The target is a bacterial polymerase beta nucleotidyltransferase domain-containing protein: MSKADVKKIVKKYAKNLHKSDFPFSAIYLFGSHVTGKARKWSDIDVAVISNKLKGNKEKNILRLWQLRRDIDTRIEPLGFTVREFQNDEDPMVYEIRKTGIRIM

The starting binder is a 120-residue nanobody: QLQLVESGGGLVQPGGSLRLSCEASGFTVEFYLMAWYRQAPGKQRELVAFIRRGDIPVYADSVKGRFTISRDNAKNTVYLQMNSLRPEDTAIYYCAKSKDRKYGYSMGYWGKGTPVTVSS

Computed backbone of the complex, before any changes:
């Protein structure tokens, strides 16, 4: 699967979030599909930056997982509030900011 | 009961080397994100390096090429090899374990820290 194909899948996921009243400030692709080490069945690692996660974070993370179902089940969403995504002490935030590709 | 015990800190001259160790008990380091942080007097704590299963280690730009994080699963221990030390590397170094293997969360468990002083 090409990087262009993965970007199309992530854009479709982003549109589904918007359609489903899950607002977001940004969406990043990161992980193996960015580093060039992806295999055919590799997970599609997606960071969703959204202040909706200030509320019940566990519930809203589960919602992100539910909303991939009709798009692509390889999507693995990670959720961050805007403030959380500014925190360079979080290793995943650090990695995403350093190597991730902003899709939306 | 989870525990992280750092060791290997001390006083070293500029250009010297130290190897920090973080021995874990109560969990298996292989299956978690393990990180080294440092905090200098009067500064915010900063991420130095981290490692997780199946991935290439990640380093802060300030230490890249000089520091190496590694893991010995048989000893349940994480290391930080620090070469070409500089005075600005002076800090208390902390080992940390992520809360969960699945999600990019902040660190859930911290060691007590081991002090490193780099000075003539």
């Amino acid at each position: 699967m090409s990087k262009a194909d993965v970007k199309k899948i992530v854009k479709k996921y982003a549109k589904n979030l918007h359609k489903s009243d899950f607002p977001f400030s940004a969406i990043y692709l990161f992980g193996s599909h960015v580093t060039g080490k992806a295999r055919k069945w590799s997970d599609i690692d997606v960071a969703v930056i959204s202040n909706k996660l200030k509320g019940n974070k566990e519930k809203n993370i589960l919602r992100l997982w539910q909303l991939r179902r009709d798009i692509d089940t390889r999507i693995e969403p990670l959720g961050f509030t805007v403030r959380e995504f500014q925190n360079d002490e979080d290793p995943m935030v650090y990695e995403i900011r350093k190597t991730g590709i902003r899709i939306m | 009961q989870l525990q992280l015990v750092e060791s290997g800190g001390g006083l070293v001259q500029p250009g010297g080397s130290l190897r920090l160790s973080c021995e874990a008990s109560g969990f298996t380091v292989e299956f978690y994100l393990m990180a080294w942080y440092r905090q200098a007097p009067g500064k915010q704590r900063e991420l130095v390096a981290f490692i997780r299963r199946g991935d290439i280690p990640v380093y802060a730009d300030s230490v890249k090429g000089r520091f190496t994080i590694s893991r010995d699963n048989a000893k349940n221990t994480v290391y930080l090899q620090m070469n070409s030390l500089r005075p600005e590397d002076t800090a208390i170094y902390y080992c940390a374990k992520s809360k969960d293997r699945k999600y990019g969360y902040s660190m859930g468990y911290w060691g007590k820290g081991t002090p490193v002083t780099v000075s003539s």

Residues are numbered sequentially along each chain, not by an antibody scheme. The site centres on the target's loop residues E89 and D90 and the helical residues P91, M92, Y94, E95 and K98, a mix of charges and nonpolar surface. Every structure here is modelled, and every effect on binding is a computational judgement of that model, not a measurement. Each trial makes swaps in the best design so far, called the reference, and is compared with it.

Is M107W better than the reference, worse, or a tie? The prediction is worse. M107, in the binder's CDR3, rests against target P91, and with tryptophan there the binder has no reliable pose. A rigid double ring may not fit where a flexible methionine does.

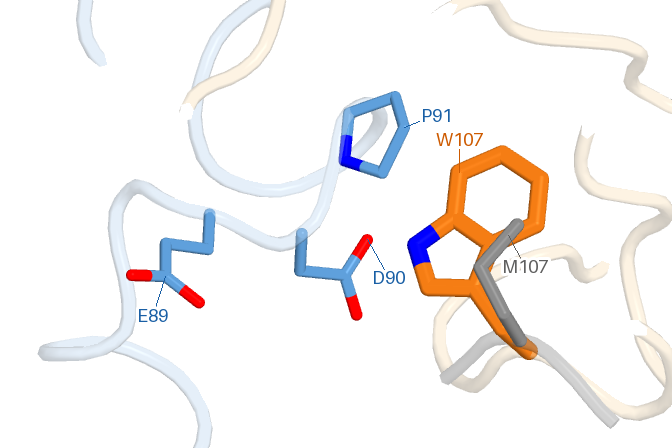
M107W is shown with target E89, D90 and P91, with the old side chain gray, the new one orange and target residues blue. Throughout, dashed lines are the polar contacts of just the one model drawn; the text counts only contacts that most of the models share.

Would you expect L33F to bind less well than the reference? Yes, weaker binding is expected. L33, in CDR1, lies against target P91 and M92, and the variant cannot be placed with confidence. Phenylalanine is also nonpolar, so size or shape is the likelier problem.

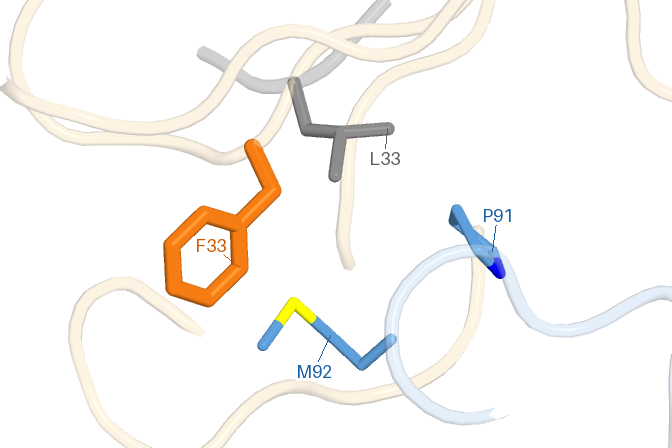
L33F is shown with target P91 and M92.

Is Y59H modelled as a stronger binder? No, it is predicted to be equivalent, and the reference stays. Y59, in CDR2, hydrogen-bonds to target K98 through its backbone, whereas H59 only grazes target Y94. Neither the tyrosine ring nor that bond seems essential.

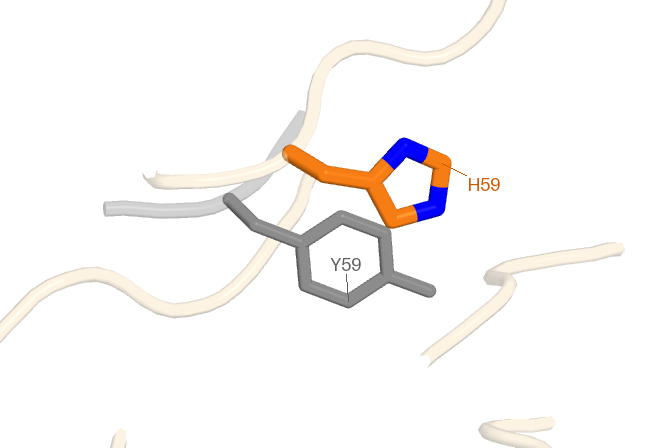
Y59H is shown, with no target residue close enough to draw.

How would you call L33T/Y103F: better, worse or level? It is computed to be worse. In the reference, the binder's L33 covers target P91 and M92 while Y103, in CDR3, meets target I61. The variant finds no dependable pose. A small, polar threonine may cover the nonpolar patch poorly, but either swap could be responsible.

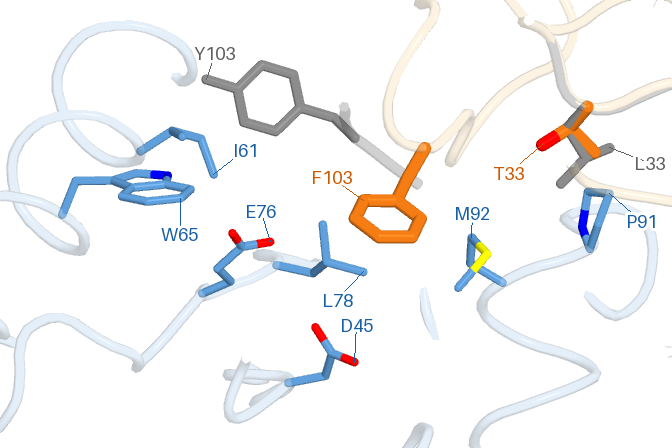
L33T/Y103F is laid onto the earlier design's pose, with target D45, I61, W65, E76, L78, P91 and M92.

Is R52F expected to weaken binding? Yes, that is the prediction. R52, in CDR2, leans on target M92 and forms a salt bridge with target E95. Phenylalanine could offer nonpolar contact but cannot pair with a charge, which may be why the variant's placement becomes uncertain.

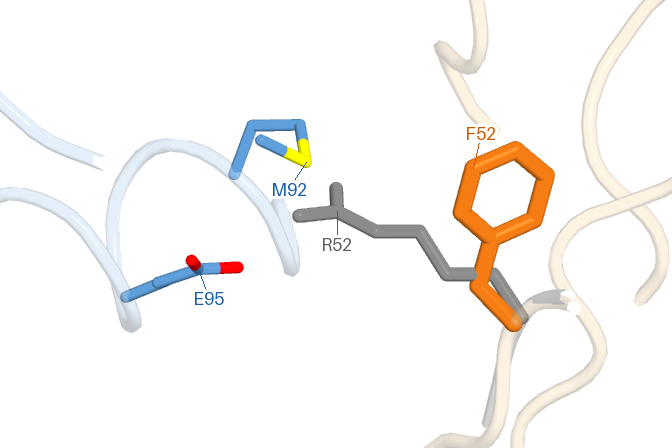
R52F is laid onto the earlier design's pose, with target M92 and E95.

Is G104D computed to be a stronger binder than the reference? Yes, it is predicted to be far stronger, and it becomes the reference. G104, in CDR3, only brushes target L78 and M92, and D104 makes no lasting contact. Elsewhere, binder K102 gains a salt bridge with target E76, while binder R52 loses its bridge to target E95. These contacts hardly explain so large a gain. Replacing a flexible glycine may change which shapes the loop prefers.

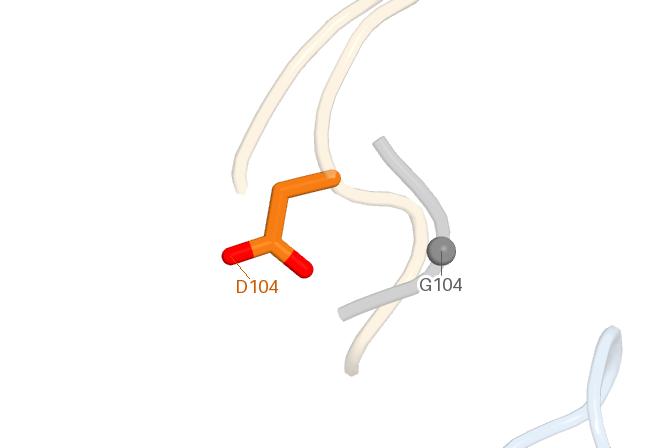
G104D is shown with the old binder laid onto the new pose and no target residue near enough to draw.

Does R53T come out ahead, behind or even? Even, by prediction, so it is not kept. Neither arginine nor threonine at this CDR2 position holds a steady contact with the target in this design, which fits the lack of change.

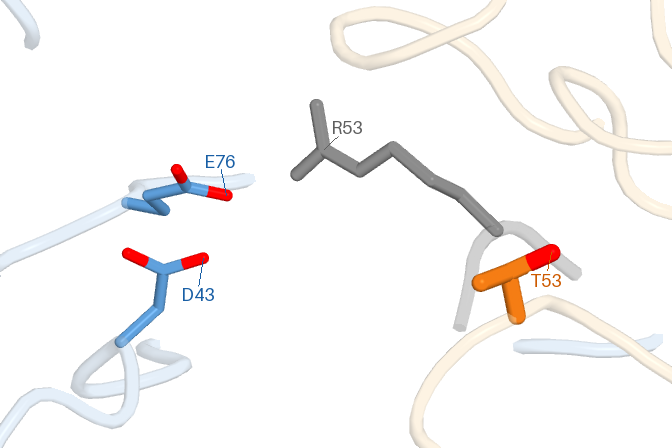
R53T is shown with target D43 and E76.

Is Y105F expected to bind less well than the reference? No, comparable binding is predicted, and the reference stays. Either ring at this CDR3 position sits against target L78 and M92, so the hydroxyl appears dispensable. The bridge from binder K102 to target E76 disappears at no evident cost.

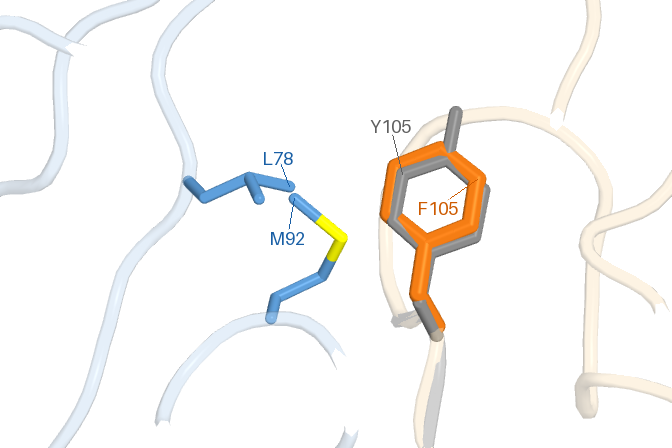
Y105F is shown with target L78 and M92.

Is Y105F/S106G predicted to bind more strongly? Yes, it is modelled as stronger, and both swaps carry forward. The binder's ring at 105 moves from target L78 and M92 to target K57 and E58, while position 106 just skims target D90 before and after. Binder Y103 now lies against D90 and hydrogen-bonds to it, and binder L47 gains a backbone hydrogen bond to target E89. Salt bridges from binder R45, R52 and K102 to target E89, D45 and E76, respectively, are lost. Since Y105F alone ties, the glycine seems to matter, perhaps by letting CDR3 resettle, though it may need F105 beside it.

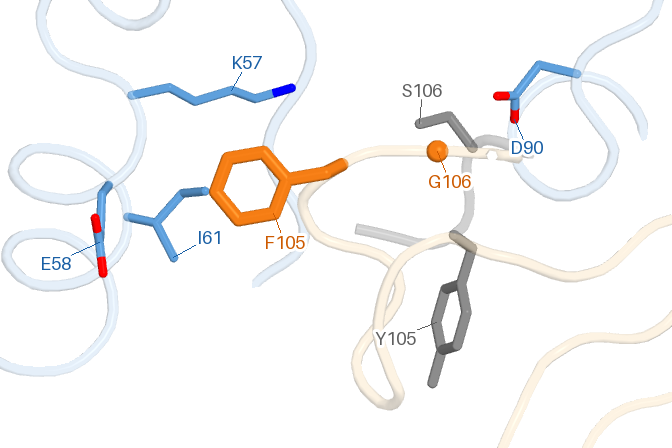
Y105F/S106G is shown with the old binder laid onto the new pose, beside target K57, E58, I61 and D90.

Is F50V a gain, a loss or a tie? It is a large predicted loss. F50, in CDR2, spreads across target P91, M92 and E95, and the valine variant has no convincing pose. Valine is probably too short to fill this central space.

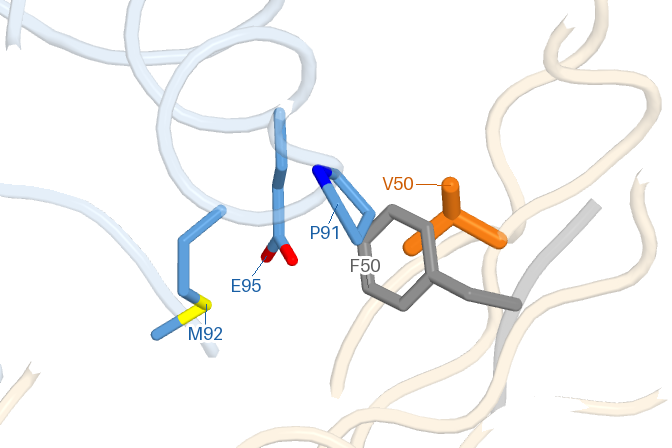
F50V is shown with target P91, M92 and E95.

Would you expect F50V/Y103W to fall below the reference? Yes, much weaker binding is expected. Along with the F50 ring, the binder gives up Y103, which touches target L78, D90 and M92 and hydrogen-bonds to D90. Again no trustworthy pose emerges. Tryptophan does not rescue F50V, and its own effect cannot be read here.

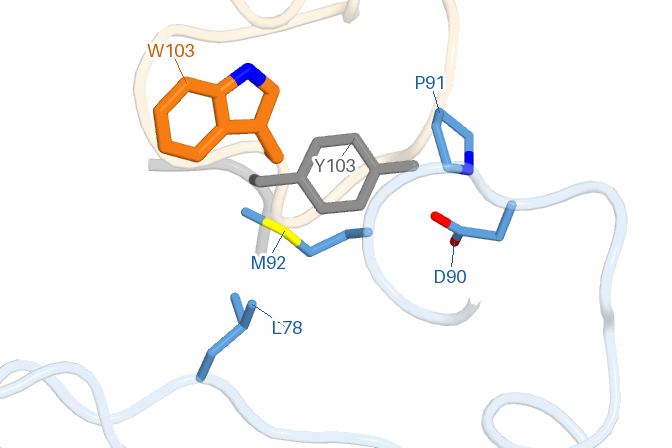
The Y103W swap is shown with target L78, D90, P91 and M92.

Is D104V predicted to strengthen binding? No, it is computed to be equivalent, so D104 stays. In the present reference, this binder residue contacts target I61 and makes a backbone hydrogen bond to target K57. Valine keeps both and also rests on K57. At target E89, binder R45 regains its salt bridge as binder L47 loses its hydrogen bond. The negative charge at 104 thus looks unnecessary, consistent with the idea that G104D helps by removing glycine.

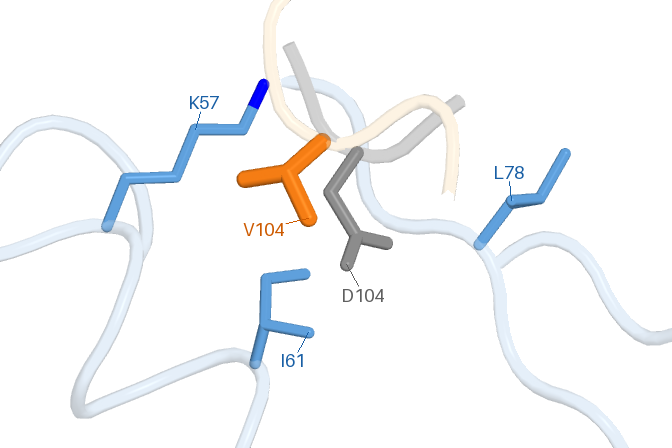
D104V is shown with target K57, I61 and L78.

Would you rate P57T better, worse or the same? It is predicted to be better, and it joins the reference. Neither residue at this CDR2 position keeps hold of the target. Elsewhere, binder R53 gains a salt bridge with target E76, binder Y37 and V58 settle against target P91 and E95 respectively, and binder I56 leaves target K37. Proline restricts the backbone, so removing it may let its neighbours sit more favorably.

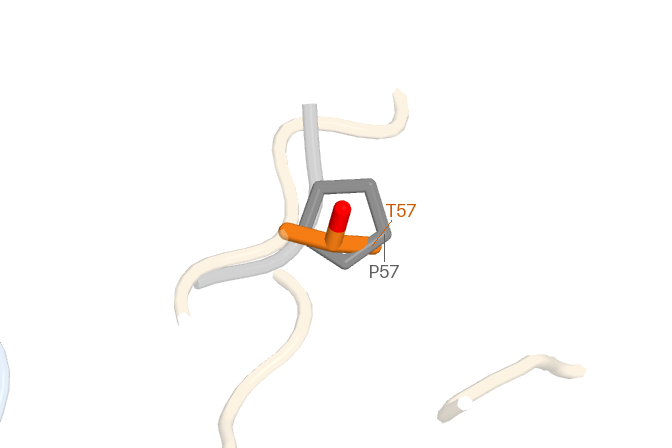
P57T is shown, with no target residue within drawing range.

Is Y103F, on its own, expected to bind less well than the reference? Yes, far weaker binding is predicted. The binder's Y103 hydrogen-bonds to target D90 and nestles against D90 and M92, whereas F103 lies on target W65. Binder K102 also meets W65, binder F105 meets target L78, and binder R45 bridges to target E89. Meanwhile the framework's Y37 and L47 lose their packing against target P91, and Y37 against E89 too. The hydroxyl probably anchors CDR3 in a way that supports the wider interface.

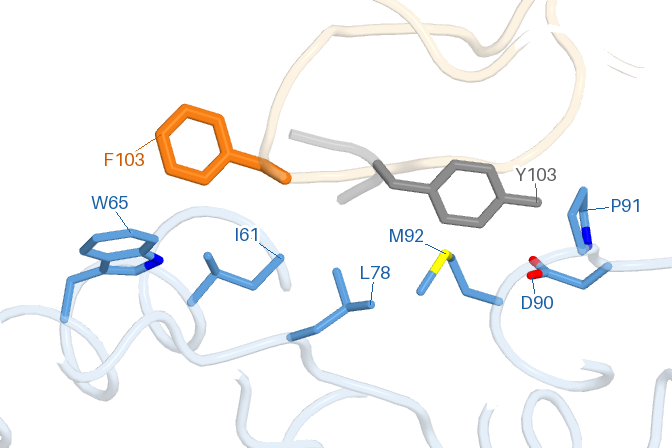
Y103F is shown with target I61, W65, L78, D90, P91 and M92.

Is R52E predicted to be a stronger binder? No, it is modelled as weaker. In this reference, binder R52 touches target M92 and again pairs with target E95. Glutamate puts a negative charge near E95, where repulsion is likely, and the Y37, R53 and V58 contacts that the binder gains with P57T disappear.

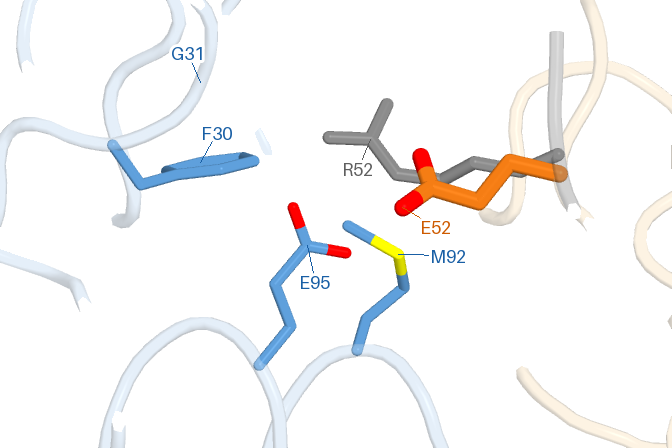
R52E is shown with target F30, G31, M92 and E95.

Does L33V/R53H win, lose or draw? It is predicted to lose. The shorter V33 keeps target P91 but no longer reaches M92, and H53 trades the salt bridge with target E76 for a glancing touch on target D43. Either loss could matter, and this trial cannot separate them.

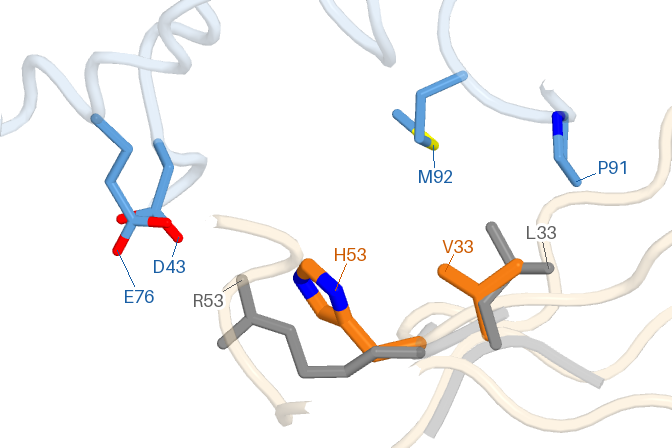
L33V/R53H is shown with target D43, E76, P91 and M92.

Is K99T expected to weaken binding? No, similar binding is predicted, and the reference is unchanged. Neither lysine nor threonine at this CDR3 position engages the target consistently, so there seems little to gain or lose.

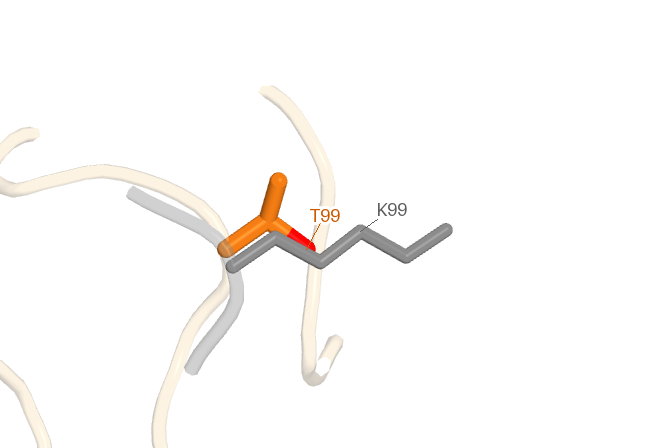
K99T is shown, with no target residue close enough to draw.

The best design overall carries P57T/G104D/Y105F/S106G, has a confidently modelled interface and is predicted to bind far better than the start: QLQLVESGGGLVQPGGSLRLSCEASGFTVEFYLMAWYRQAPGKQRELVAFIRRGDITVYADSVKGRFTISRDNAKNTVYLQMNSLRPEDTAIYYCAKSKDRKYDFGMGYWGKGTPVTVSS

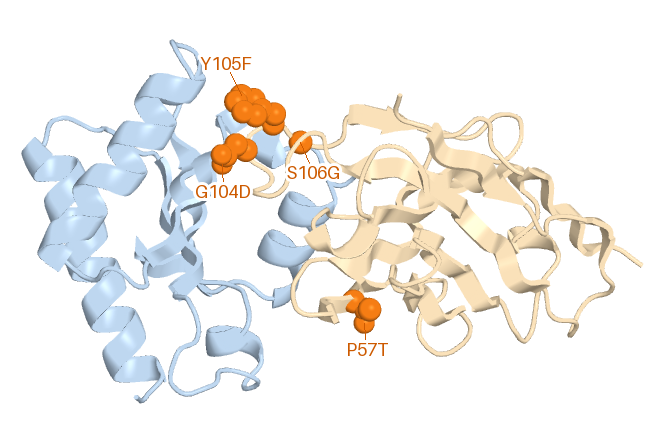
The whole final complex is shown with the target pale blue, the binder pale orange and the side chains that differ from the start as orange spheres.

For this target, the predictions favor a closely fitted nonpolar centre over its P91 and M92. On the binder, that means leucine at 33, an aromatic ring at 50 and methionine at 107, with Y37, L47 and V58 extending the contact to target E89, Y94 and E95. Around that centre, they favor partners for the target's acidic residues: a tyrosine hydroxyl at binder 103 for D90 and arginine at binder 52 for E95. Binder R53 and D61 also bridge to target E76 and K98, though no trial isolates the worth of those bridges.

The predictions also favor several choices that probably act through loop shape: threonine over proline at binder 57, aspartate or valine over glycine at 104, and glycine at 106 beside F105, which lies on target K57 and E58. Binder positions 59 and 99 tolerate the swaps tried. What the predictions advise against is extra bulk at 33 or 107, a small side chain at 50, losing the positive charge at 52, removing the hydroxyl at 103 and, less certainly, shortening the side chain at 33.